# Designing a minibinder against a SYLF domain

The target is a lipid-binding SYLF domain-containing protein from Azoarcus. Its site consists mainly of strands and loops, and the binder approaches it with two helices joined by a loop.

Target sequence: MFPRSRTTLALLLLATASPTAQAADEAAQQRAEIHRMCDEALSTLYAARPTARTIVARSAGYGCFSGFGVSLLLGGAGARGMVRDNASGEVVYMNMGQASAGLDIGIKDYREVLVFRDRETIQRFVESGWQIAGTANATLRVSDRGLASEITEALRDPIAIYPMTRAGLAAGVAAGGRRYWRDEQIN

Starting binder: SKELIKLFKKEVKNLKMFYKIFVEEDSSKYPNAPGQTNEDFKEVIDKFFKVQLKALIKMYKKIIKELQ

This is the structural model for those sequences.
């Protein structure tokens, strides 16, 4: 006659959700946010440079990163994102940190798309990470010479970087160090 | 005042994360861009970032203590 203990238990169970269940919900929300960010970053890239659609489609895969919190006085940036293998559809969530000598573009507006020439490069990047010292803006592609020339040029390097803001392509990033690593929480 | 303390605590957390990622982490674990070495990366971090990070963390902790 007293199903209230089961109903009360259900209410208590909702009130006593485990920390593991909360962590899983937060991870799923973070993954969904990264996917939305990546769709937006690709849309921004394609609007600013329509040939990039073919370049990304013909690449081995791509990555998308968007900025998050930084020091008020230090010219550093953090970013969160993902790398997608075009052939398998597999996604690995990643972080990026940038250490620079000064202020750069707005951190909340910073985005970038990476284009990977081959699958071995994707595997190394997602398993071991990657790092760059200095002002490595060499991957920005500004020439509009035609589709075949742009594809060859964009896929010459193992990794090409398209720095952006939410409004469009950026001229570059600040000097310093940059490091990418696998996210341990949301994969 | 509590909002300021929360802001500075968040900044300390971010700076400690950068210190762990760039200073404590073994640079030899990471593949480098073409033509670069682990020493190239470490030089940039040591020269331009490490000293500034430590100084900022110390400064923010002092500010937090005085606001409490």
């Amino acid at each position: 006659m007293f199903p209230r203990s089961r109903t009360t238990l259900a209410l208590l169970l909702l009130a006593t959700a485990s920390p593991t269940a909360q962590a899983a919900d937060e991870a799923a929300q973070q993954r969904a946010e990264i996917h939305r960010m990546c769709d937006e970053a690709l849309s921004t890239l394609y609007a600013a440079r329509p040939t990039a659609r073919t370049i990304v489609a013909r690449s081995a895969g791509y990555g998308c990163f968007s900025g998050f919190g930084v020091s008020l006085l230090l010219g550093g940036a953090g970013a969160r994102g993902m790398v997608r293998d075009n052939a398998s559809g597999e996604v690995v969530y990643m972080n990026m940190g940038q250490a620079s000598a000064g202020l750069d573009i707005g951190i909340k507006d910073y985005r970038e798309v990476l284009v990977f020439r081959d699958r071995e490069t994707i595997q190394r990047f997602v398993e071991s990470g990657w790092q760059i010292a200095g002002t490595a803006n060499a991957t920005l592609r500004v020439s509009d010479r035609g589709l075949a020339s742009e594809i060859t040029e964009a896929l010459r390097d193992p990794i090409a970087i398209y720095p952006m803001t939410r409004a469009g392509l950026a001229a570059g990033v600040a000097a310093g160090g940059r490091r990418y690593w696998r996210d341990e929480q949301i994969n | 005042s509590k909002e300021l303390i929360k802001l500075f605590k968040k900044e300390v957390k971010n700076l400690k994360m950068f210190y762990k990622i760039f200073v404590e982490e073994d640079s030899s674990k990471y593949p480098n861009a073409p033509g670069q070495t682990n020493e190239d990366f470490k030089e940039v971090i040591d020269k331009f970032f490490k000293v500034q990070l430590k100084a900022l963390i110390k400064m923010y902790k002092k500010i937090i203590k005085e606001l409490q």

All structures and outcomes here are computed predictions, untested by experiment. Each round mutates the baseline, the best design so far. Mutated residues belong to the binder, and the partners they touch belong to the target.

## The binder's loop and flanking helices

Round 1. Asn32 hydrogen-bonds to target Gln131, and Gln36 to the Ala133 backbone. Is Asn32Lys with Gln36Thr affinity-enhancing, affinity-reducing or affinity-neutral?

Result: Affinity-reducing, by prediction. Thr36 keeps the backbone bond, but Lys32 only grazes Gln131, and binder Ser27 loses its hydrogen bonds. A loosened polar network may be responsible.

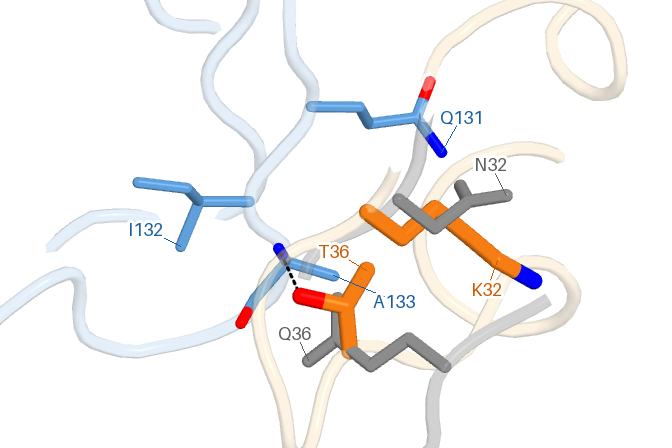
Gln36Thr and Asn32Lys near target Gln131 and Ala133, with old side chains gray, new ones orange and target residues blue. Each close-up shows one of several predicted models, with close polar atoms joined by dashes; the text follows the consensus of the predictions, so the two can differ.

Round 2. Leu15 brushes target Ser71 and Leu74, Gln36 bonds to Ala133, and Asn38 to Gln131. What happens to binding with Leu15Phe, Gln36Asp and Asn38Gln?

Result: It likely goes up, and this becomes the baseline. Both hydrogen bonds survive, while Phe15 finds no steady partner. Binder Phe18 and Phe48 gain packing, which may help, but no single mutation can be credited.

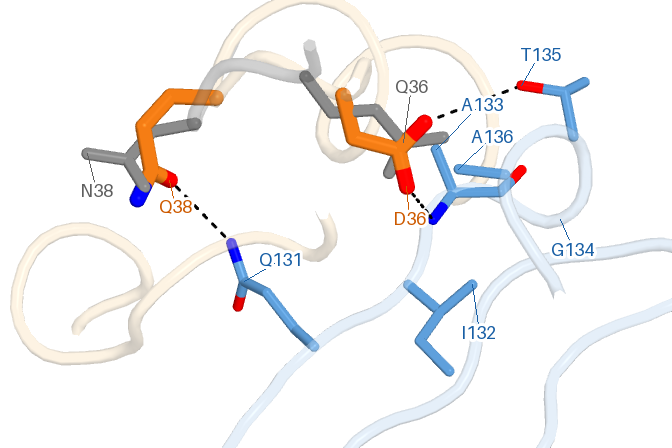
Gln36Asp and Asn38Gln beside target Gln131 to Ala136.

Round 3. Ile64, in the second helix, has no steady target contact. How would you describe the impact of Ile64Leu on binding?

Result: Positive, most likely, and it is kept. Leu64 also stays clear of the target, yet binder Glu11 and Asn14 gain bonds to the Leu73 and Ser71 backbones. The effect seems indirect, perhaps through helix packing.

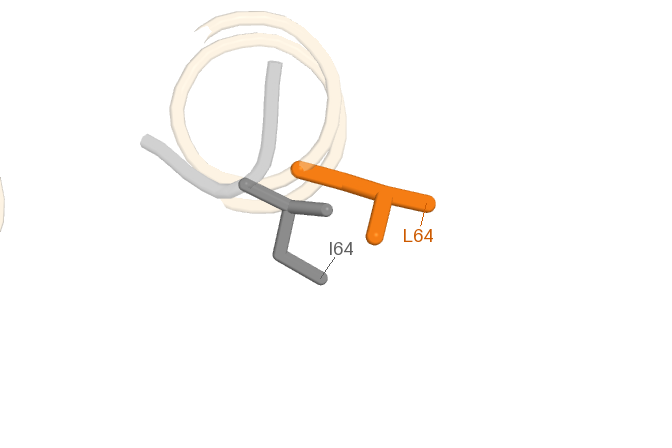
Ile64Leu, with no target residue close enough to draw.

Round 4. Ser27 hydrogen-bonds to target Arg179. If the baseline acquires Ser27Asp, which way does binding move?

Result: Downward, most likely. Asp27 forms a salt bridge with Arg179, but binder Asn14 loses its bond to Ser71. The ion pair may not repay the cost of stripping water from a charge.

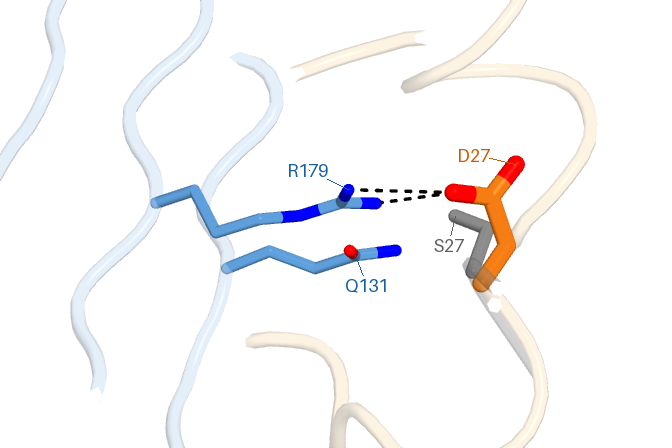
Ser27Asp beside target Gln131 and Arg179.

## Around the binder's aromatic residues

Round 5. Phe22, in the first helix, lies against target Gly97, Gln98, Ala99 and Arg179, while Pro34 touches Pro158. How would you categorise the effect of Phe22Ile with Pro34Asp on affinity?

Result: Strongly affinity-reducing, by prediction, with no reliable binding pose. A branched side chain may cover this strand less well than a flat ring, and losing proline may slacken the loop.

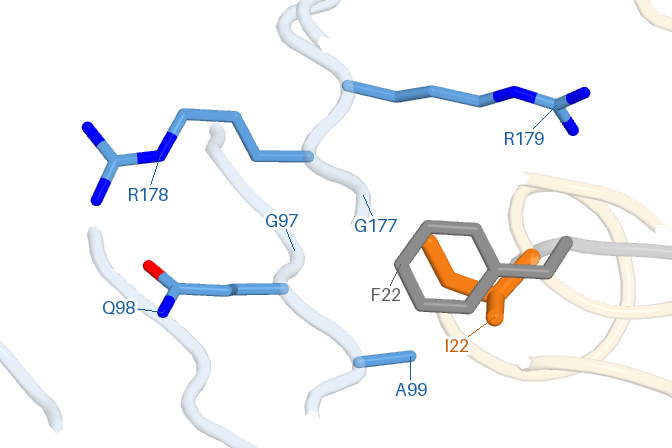
Phe22Ile near target Gly97, Gln98, Ala99 and Arg179.

Round 6. Asn14 bonds to the target Ser71 backbone. In the second helix, Phe41 covers Gln131 to Ala133 and Arg179, and Phe48 touches Leu72, Gly76, Ala99 and Ser100. What happens to binding with Asn14Arg, Phe41Lys and Phe48Tyr?

Result: It likely drops sharply, and no dependable pose emerges. Lysine trades a ring for a positive charge near Arg179, a plausible cause among the three changes.

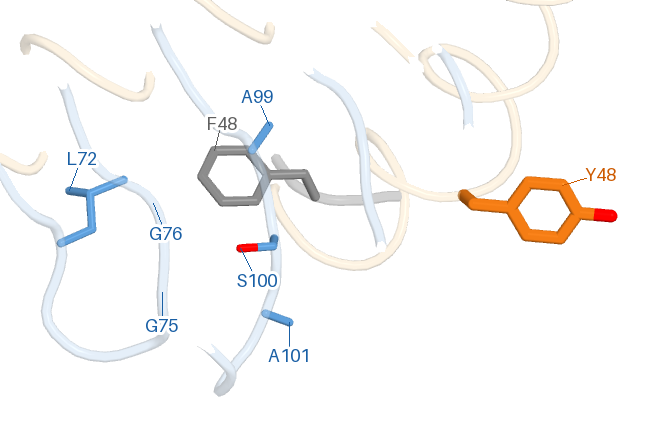
Phe48Tyr, overlaid on the baseline pose, near target Leu72, Gly76 and Ala99.

Round 7. Phe22 covers target Gly97 to Ala99, Gln52 bonds to the Leu74 backbone, and Ala55 rests on Leu74. What is the impact of Phe22Lys, Gln52Trp and Ala55Ser on binding?

Result: Very negative, most likely. Lys22 holds no steady contact, Trp52 touches Leu73 and Leu74 without the hydrogen bond, and Ser55 only skims them. Lost packing and lost bonding may both contribute.

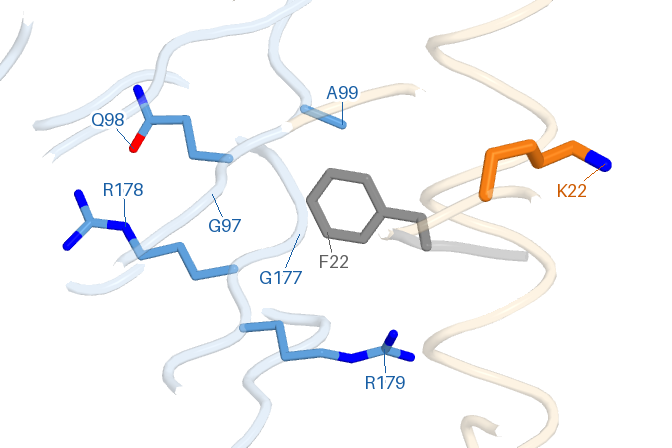
Phe22Lys near target Gly97, Ala99 and Arg179.

Round 8. Ile21 touches target Trp181 and bonds through its backbone to Arg179. Tyr30 spans Gly129 to Gln131 and Arg179, and Phe41 covers Gln131 to Ala133 and Arg179. Which way would Ile21Ser, Tyr30Gln and Phe41Tyr move binding?

Result: Far downward, most likely. Ser21 keeps its contacts and Gln30 adds bonds to Ser128 and Arg179, but Tyr41 retains only Gln131. New hydrogen bonds apparently cannot offset the reduced nonpolar packing.

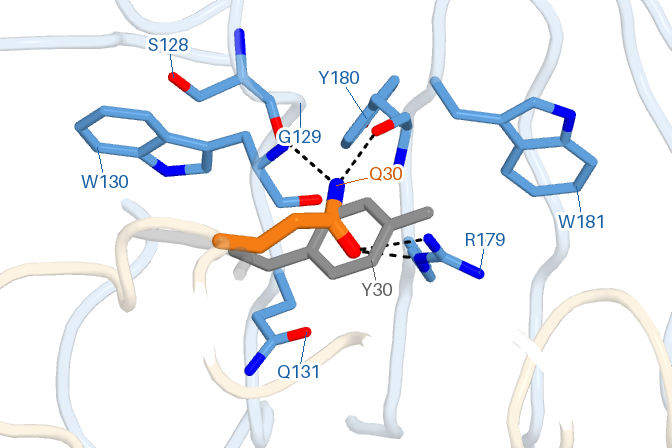
Tyr30Gln near target Ser128, Gly129, Gln131 and Arg179.

Round 9. Phe22 and Phe41 both touch target Arg179, and Pro34 meets Pro158. Do Phe22Met, Pro34Arg and Phe41Leu together enhance affinity, reduce it or leave it unchanged?

Result: They are predicted to reduce it greatly, and the binder shifts. Met22 loses Ala99, Leu41 touches just Gln131 and Gly177, and Arg34 has no lasting partner. This suggests that shape matters as well as hydrophobicity.

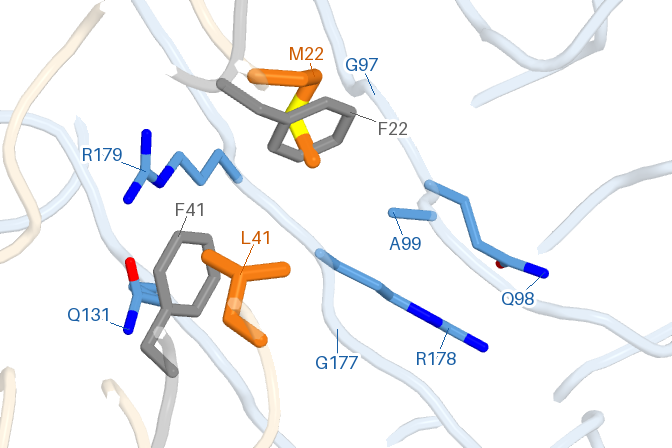
Phe22Met and Phe41Leu near target Gln98, Gln131 and Arg179.

## The target loops around Leu73 and Ala133

Round 10. Glu11 touches target Leu72 and Leu73 and bonds to the Leu73 backbone, while Asp36 bonds to the Ala133 backbone. What happens to binding with Glu11Ile and Asp36Asn?

Result: It likely stays put, and the baseline stands. Asn36 preserves its bond, so a charge seems unnecessary there. Ile11 rests on Leu73, where nonpolar contact may compensate for the missing bond.

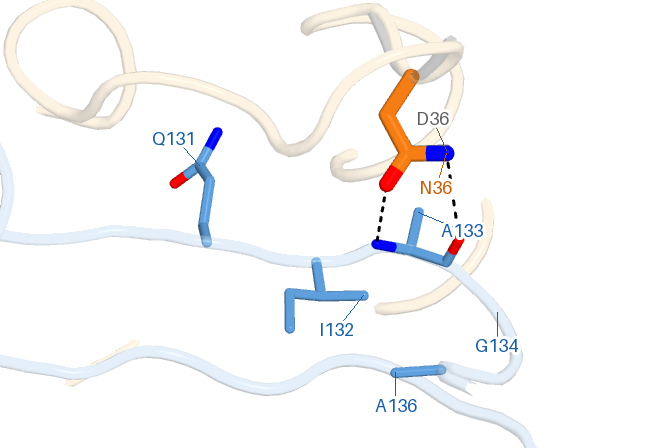
Asp36Asn beside target Gln131 and Ala133.

Round 11. Phe22 covers target Gly97 to Ala99, and Asp40 lightly touches Ala133. How would you describe the impact of Phe22Asn with Asp40Trp on binding?

Result: Severely negative, most likely, leaving no trustworthy pose. Asparagine offers little nonpolar surface, and tryptophan may crowd the target loop.

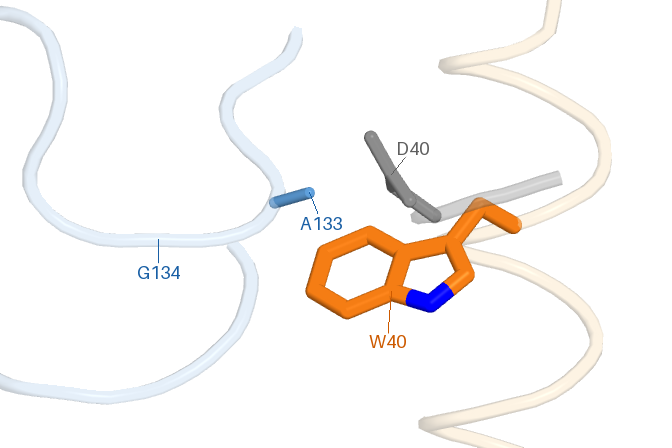
Asp40Trp, overlaid on the baseline pose, near target Ala133 and Gly134.

Round 12. Glu11 bonds to target Leu73 and Ser27 to Arg179. Ala33 pairs backbones with Gln131 and touches Ile132. If the baseline acquires Glu11Gln, Ser27Asp and Ala33Val, where does binding go?

Result: Steeply downward, most likely, with a displaced pose. Asp27 again forms its salt bridge, but Gln11 leaves Leu73 and Val33 loses the backbone pairing. Valine may be too bulky for that close approach.

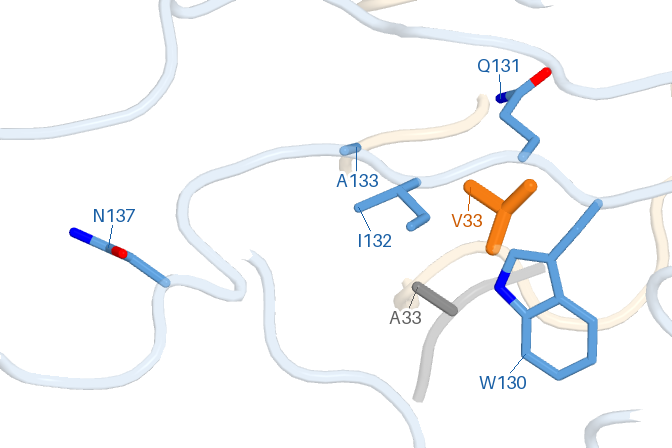
Ala33Val near target Gln131, Ile132 and Ala133.

## Along the helices and across the loop

Round 13. Met17 touches target Val70, while Val23 has no regular partner. How would you categorise the effect of Met17Ile with Val23Ile on affinity?

Result: Affinity-enhancing, by prediction, and both enter the baseline. Ile17 still touches Val70 and Ile23 stays off the target, so the contacts do not explain the gain.

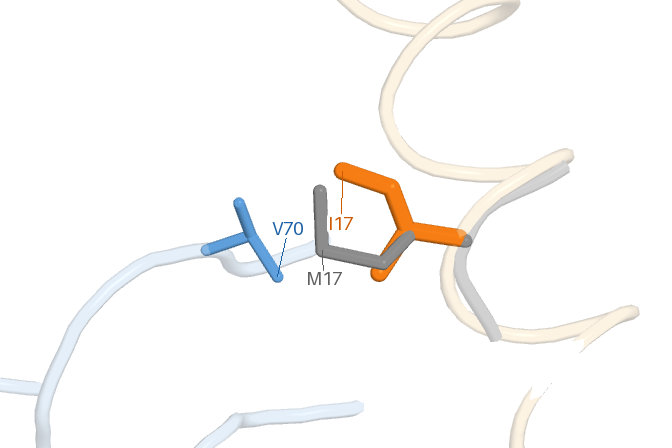
Met17Ile beside target Val70.

Round 14. Leu7 rests on target Leu73, Phe15 grazes Leu72, and Ile45 grazes Ala99. What happens to binding with Leu7Gly, Phe15Thr and Ile45Glu?

Result: It likely falls a long way, and the pose changes. Glu45 forms a salt bridge with Arg179, but Gly7 and Thr15 make no stable contact. Removing three hydrophobic side chains may weaken both the interface and the binder's fold.

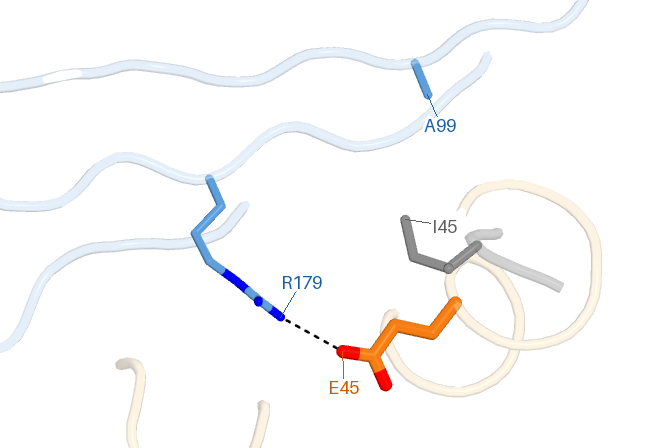
Ile45Glu near target Ala99 and Arg179.

Round 15. Ser27 bonds to target Gln131 and Arg179, Asp40 brushes Ala133, and Phe41 touches Gln131, Ile132 and Arg179. What is the impact of Ser27Tyr, Asp40Tyr and Phe41Arg on binding?

Result: Strongly negative, most likely, with no convincing pose. The tyrosines may crowd the site, and Arg41 may repel target Arg179.

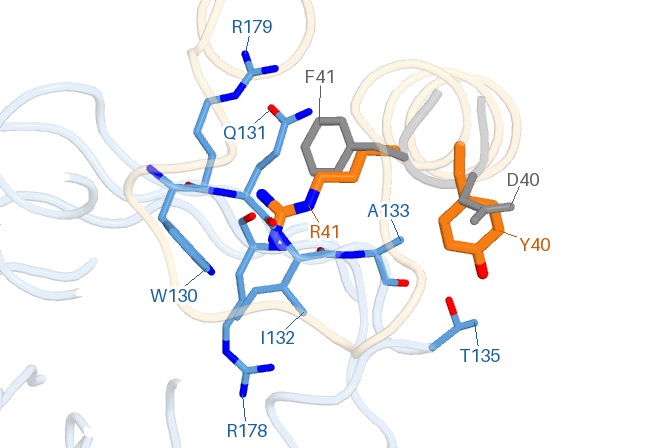
Asp40Tyr and Phe41Arg, overlaid on the baseline pose, near target Gln131, Ala133 and Arg179.

Round 16. Glu11 touches target Leu72 and Leu73 and bonds to the Leu73 backbone. Which way would Glu11Asp move binding?

Result: Downward, most likely. Asp11 keeps the bond and the Leu73 contact but loses Leu72. Since Ile11 also lacks that contact, aspartate's small nonpolar surface or weak helix preference may explain more.

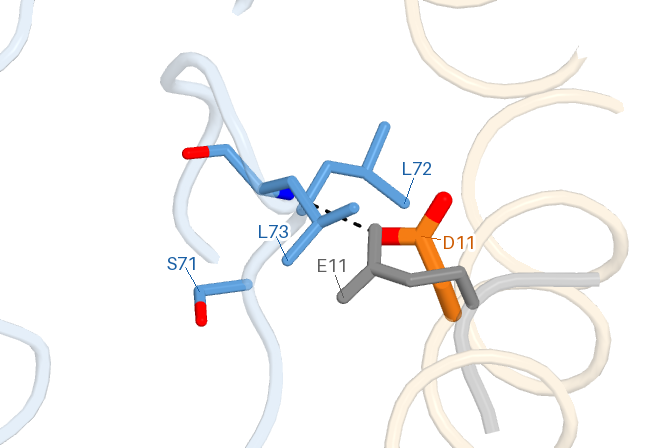
Glu11Asp beside target Ser71, Leu72 and Leu73.

Round 17. Pro31 touches target Ser128 and Trp130 and pairs backbones with Gln131. Val44 touches Ala133, and Phe48 covers Leu72, Gly76, Ala99 and Ser100. Is the combination of Pro31Asn, Val44Gly and Phe48Tyr affinity-enhancing, affinity-reducing or affinity-neutral?

Result: Affinity-reducing, by prediction. Asn31 adds bonds to the Arg124 and Gly129 backbones, and Tyr48 to that of Gly75, but Gly44 loses contact. Removing proline and adding glycine may make the binder too flexible.

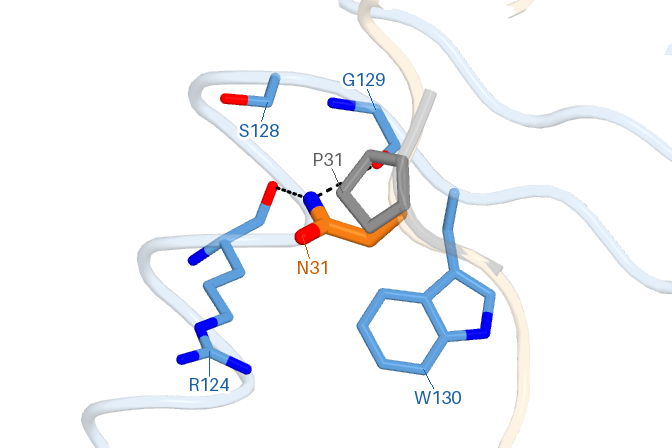
Pro31Asn near target Arg124, Ser128, Gly129 and Trp130.

## What the target wants

The best design comes from round 13 and carries Leu15Phe, Met17Ile, Val23Ile, Gln36Asp, Asn38Gln and Ile64Leu. It has a confidently modelled interface and is predicted to bind far better than the starting binder.

Final binder: SKELIKLFKKEVKNFKIFYKIFIEEDSSKYPNAPGDTQEDFKEVIDKFFKVQLKALIKMYKKILKELQ

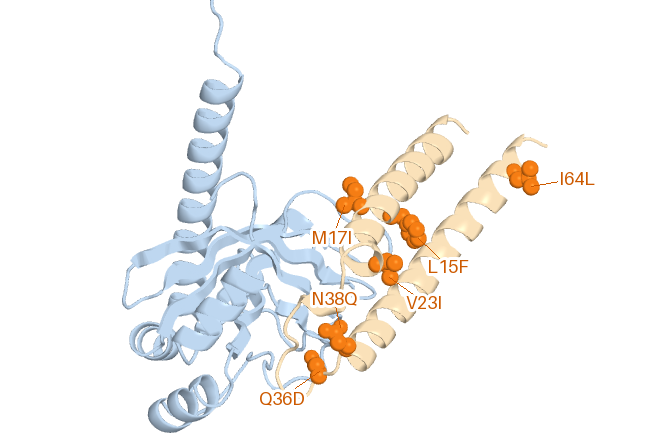
The whole final complex, with the target pale blue, the binder pale orange and side chains that differ from the start as orange spheres.

The predictions favor binder phenylalanines at 22, over target Gly97 to Ala99, and at 41, against Gln131, Ile132 and Arg179. Every variant replacing either fares far worse, although always alongside other mutations. Binder Phe18, Tyr30 and Phe48 extend this aromatic surface.

Along target Val70 to Leu74, the favored design combines nonpolar Leu7, Ile17 and Ala55 with Glu11, Asn14 and Gln52, which bond to the target backbone. Around target Gln131, it uses Pro31 and a small Ala33 for backbone pairing, with polar Ser27, Asn32 and Gln38 for side-chain bonds. Binder position 36 appears to accept aspartate or asparagine.

The predictions favor conservative hydrophobic swaps, even away from the interface. They argue against shortening binder Glu11 to aspartate and, more tentatively, against helix glycines, bulky residues at binder position 40, or trading packing for extra hydrogen bonds. No variant that adds a salt bridge to target Arg179 improves predicted binding.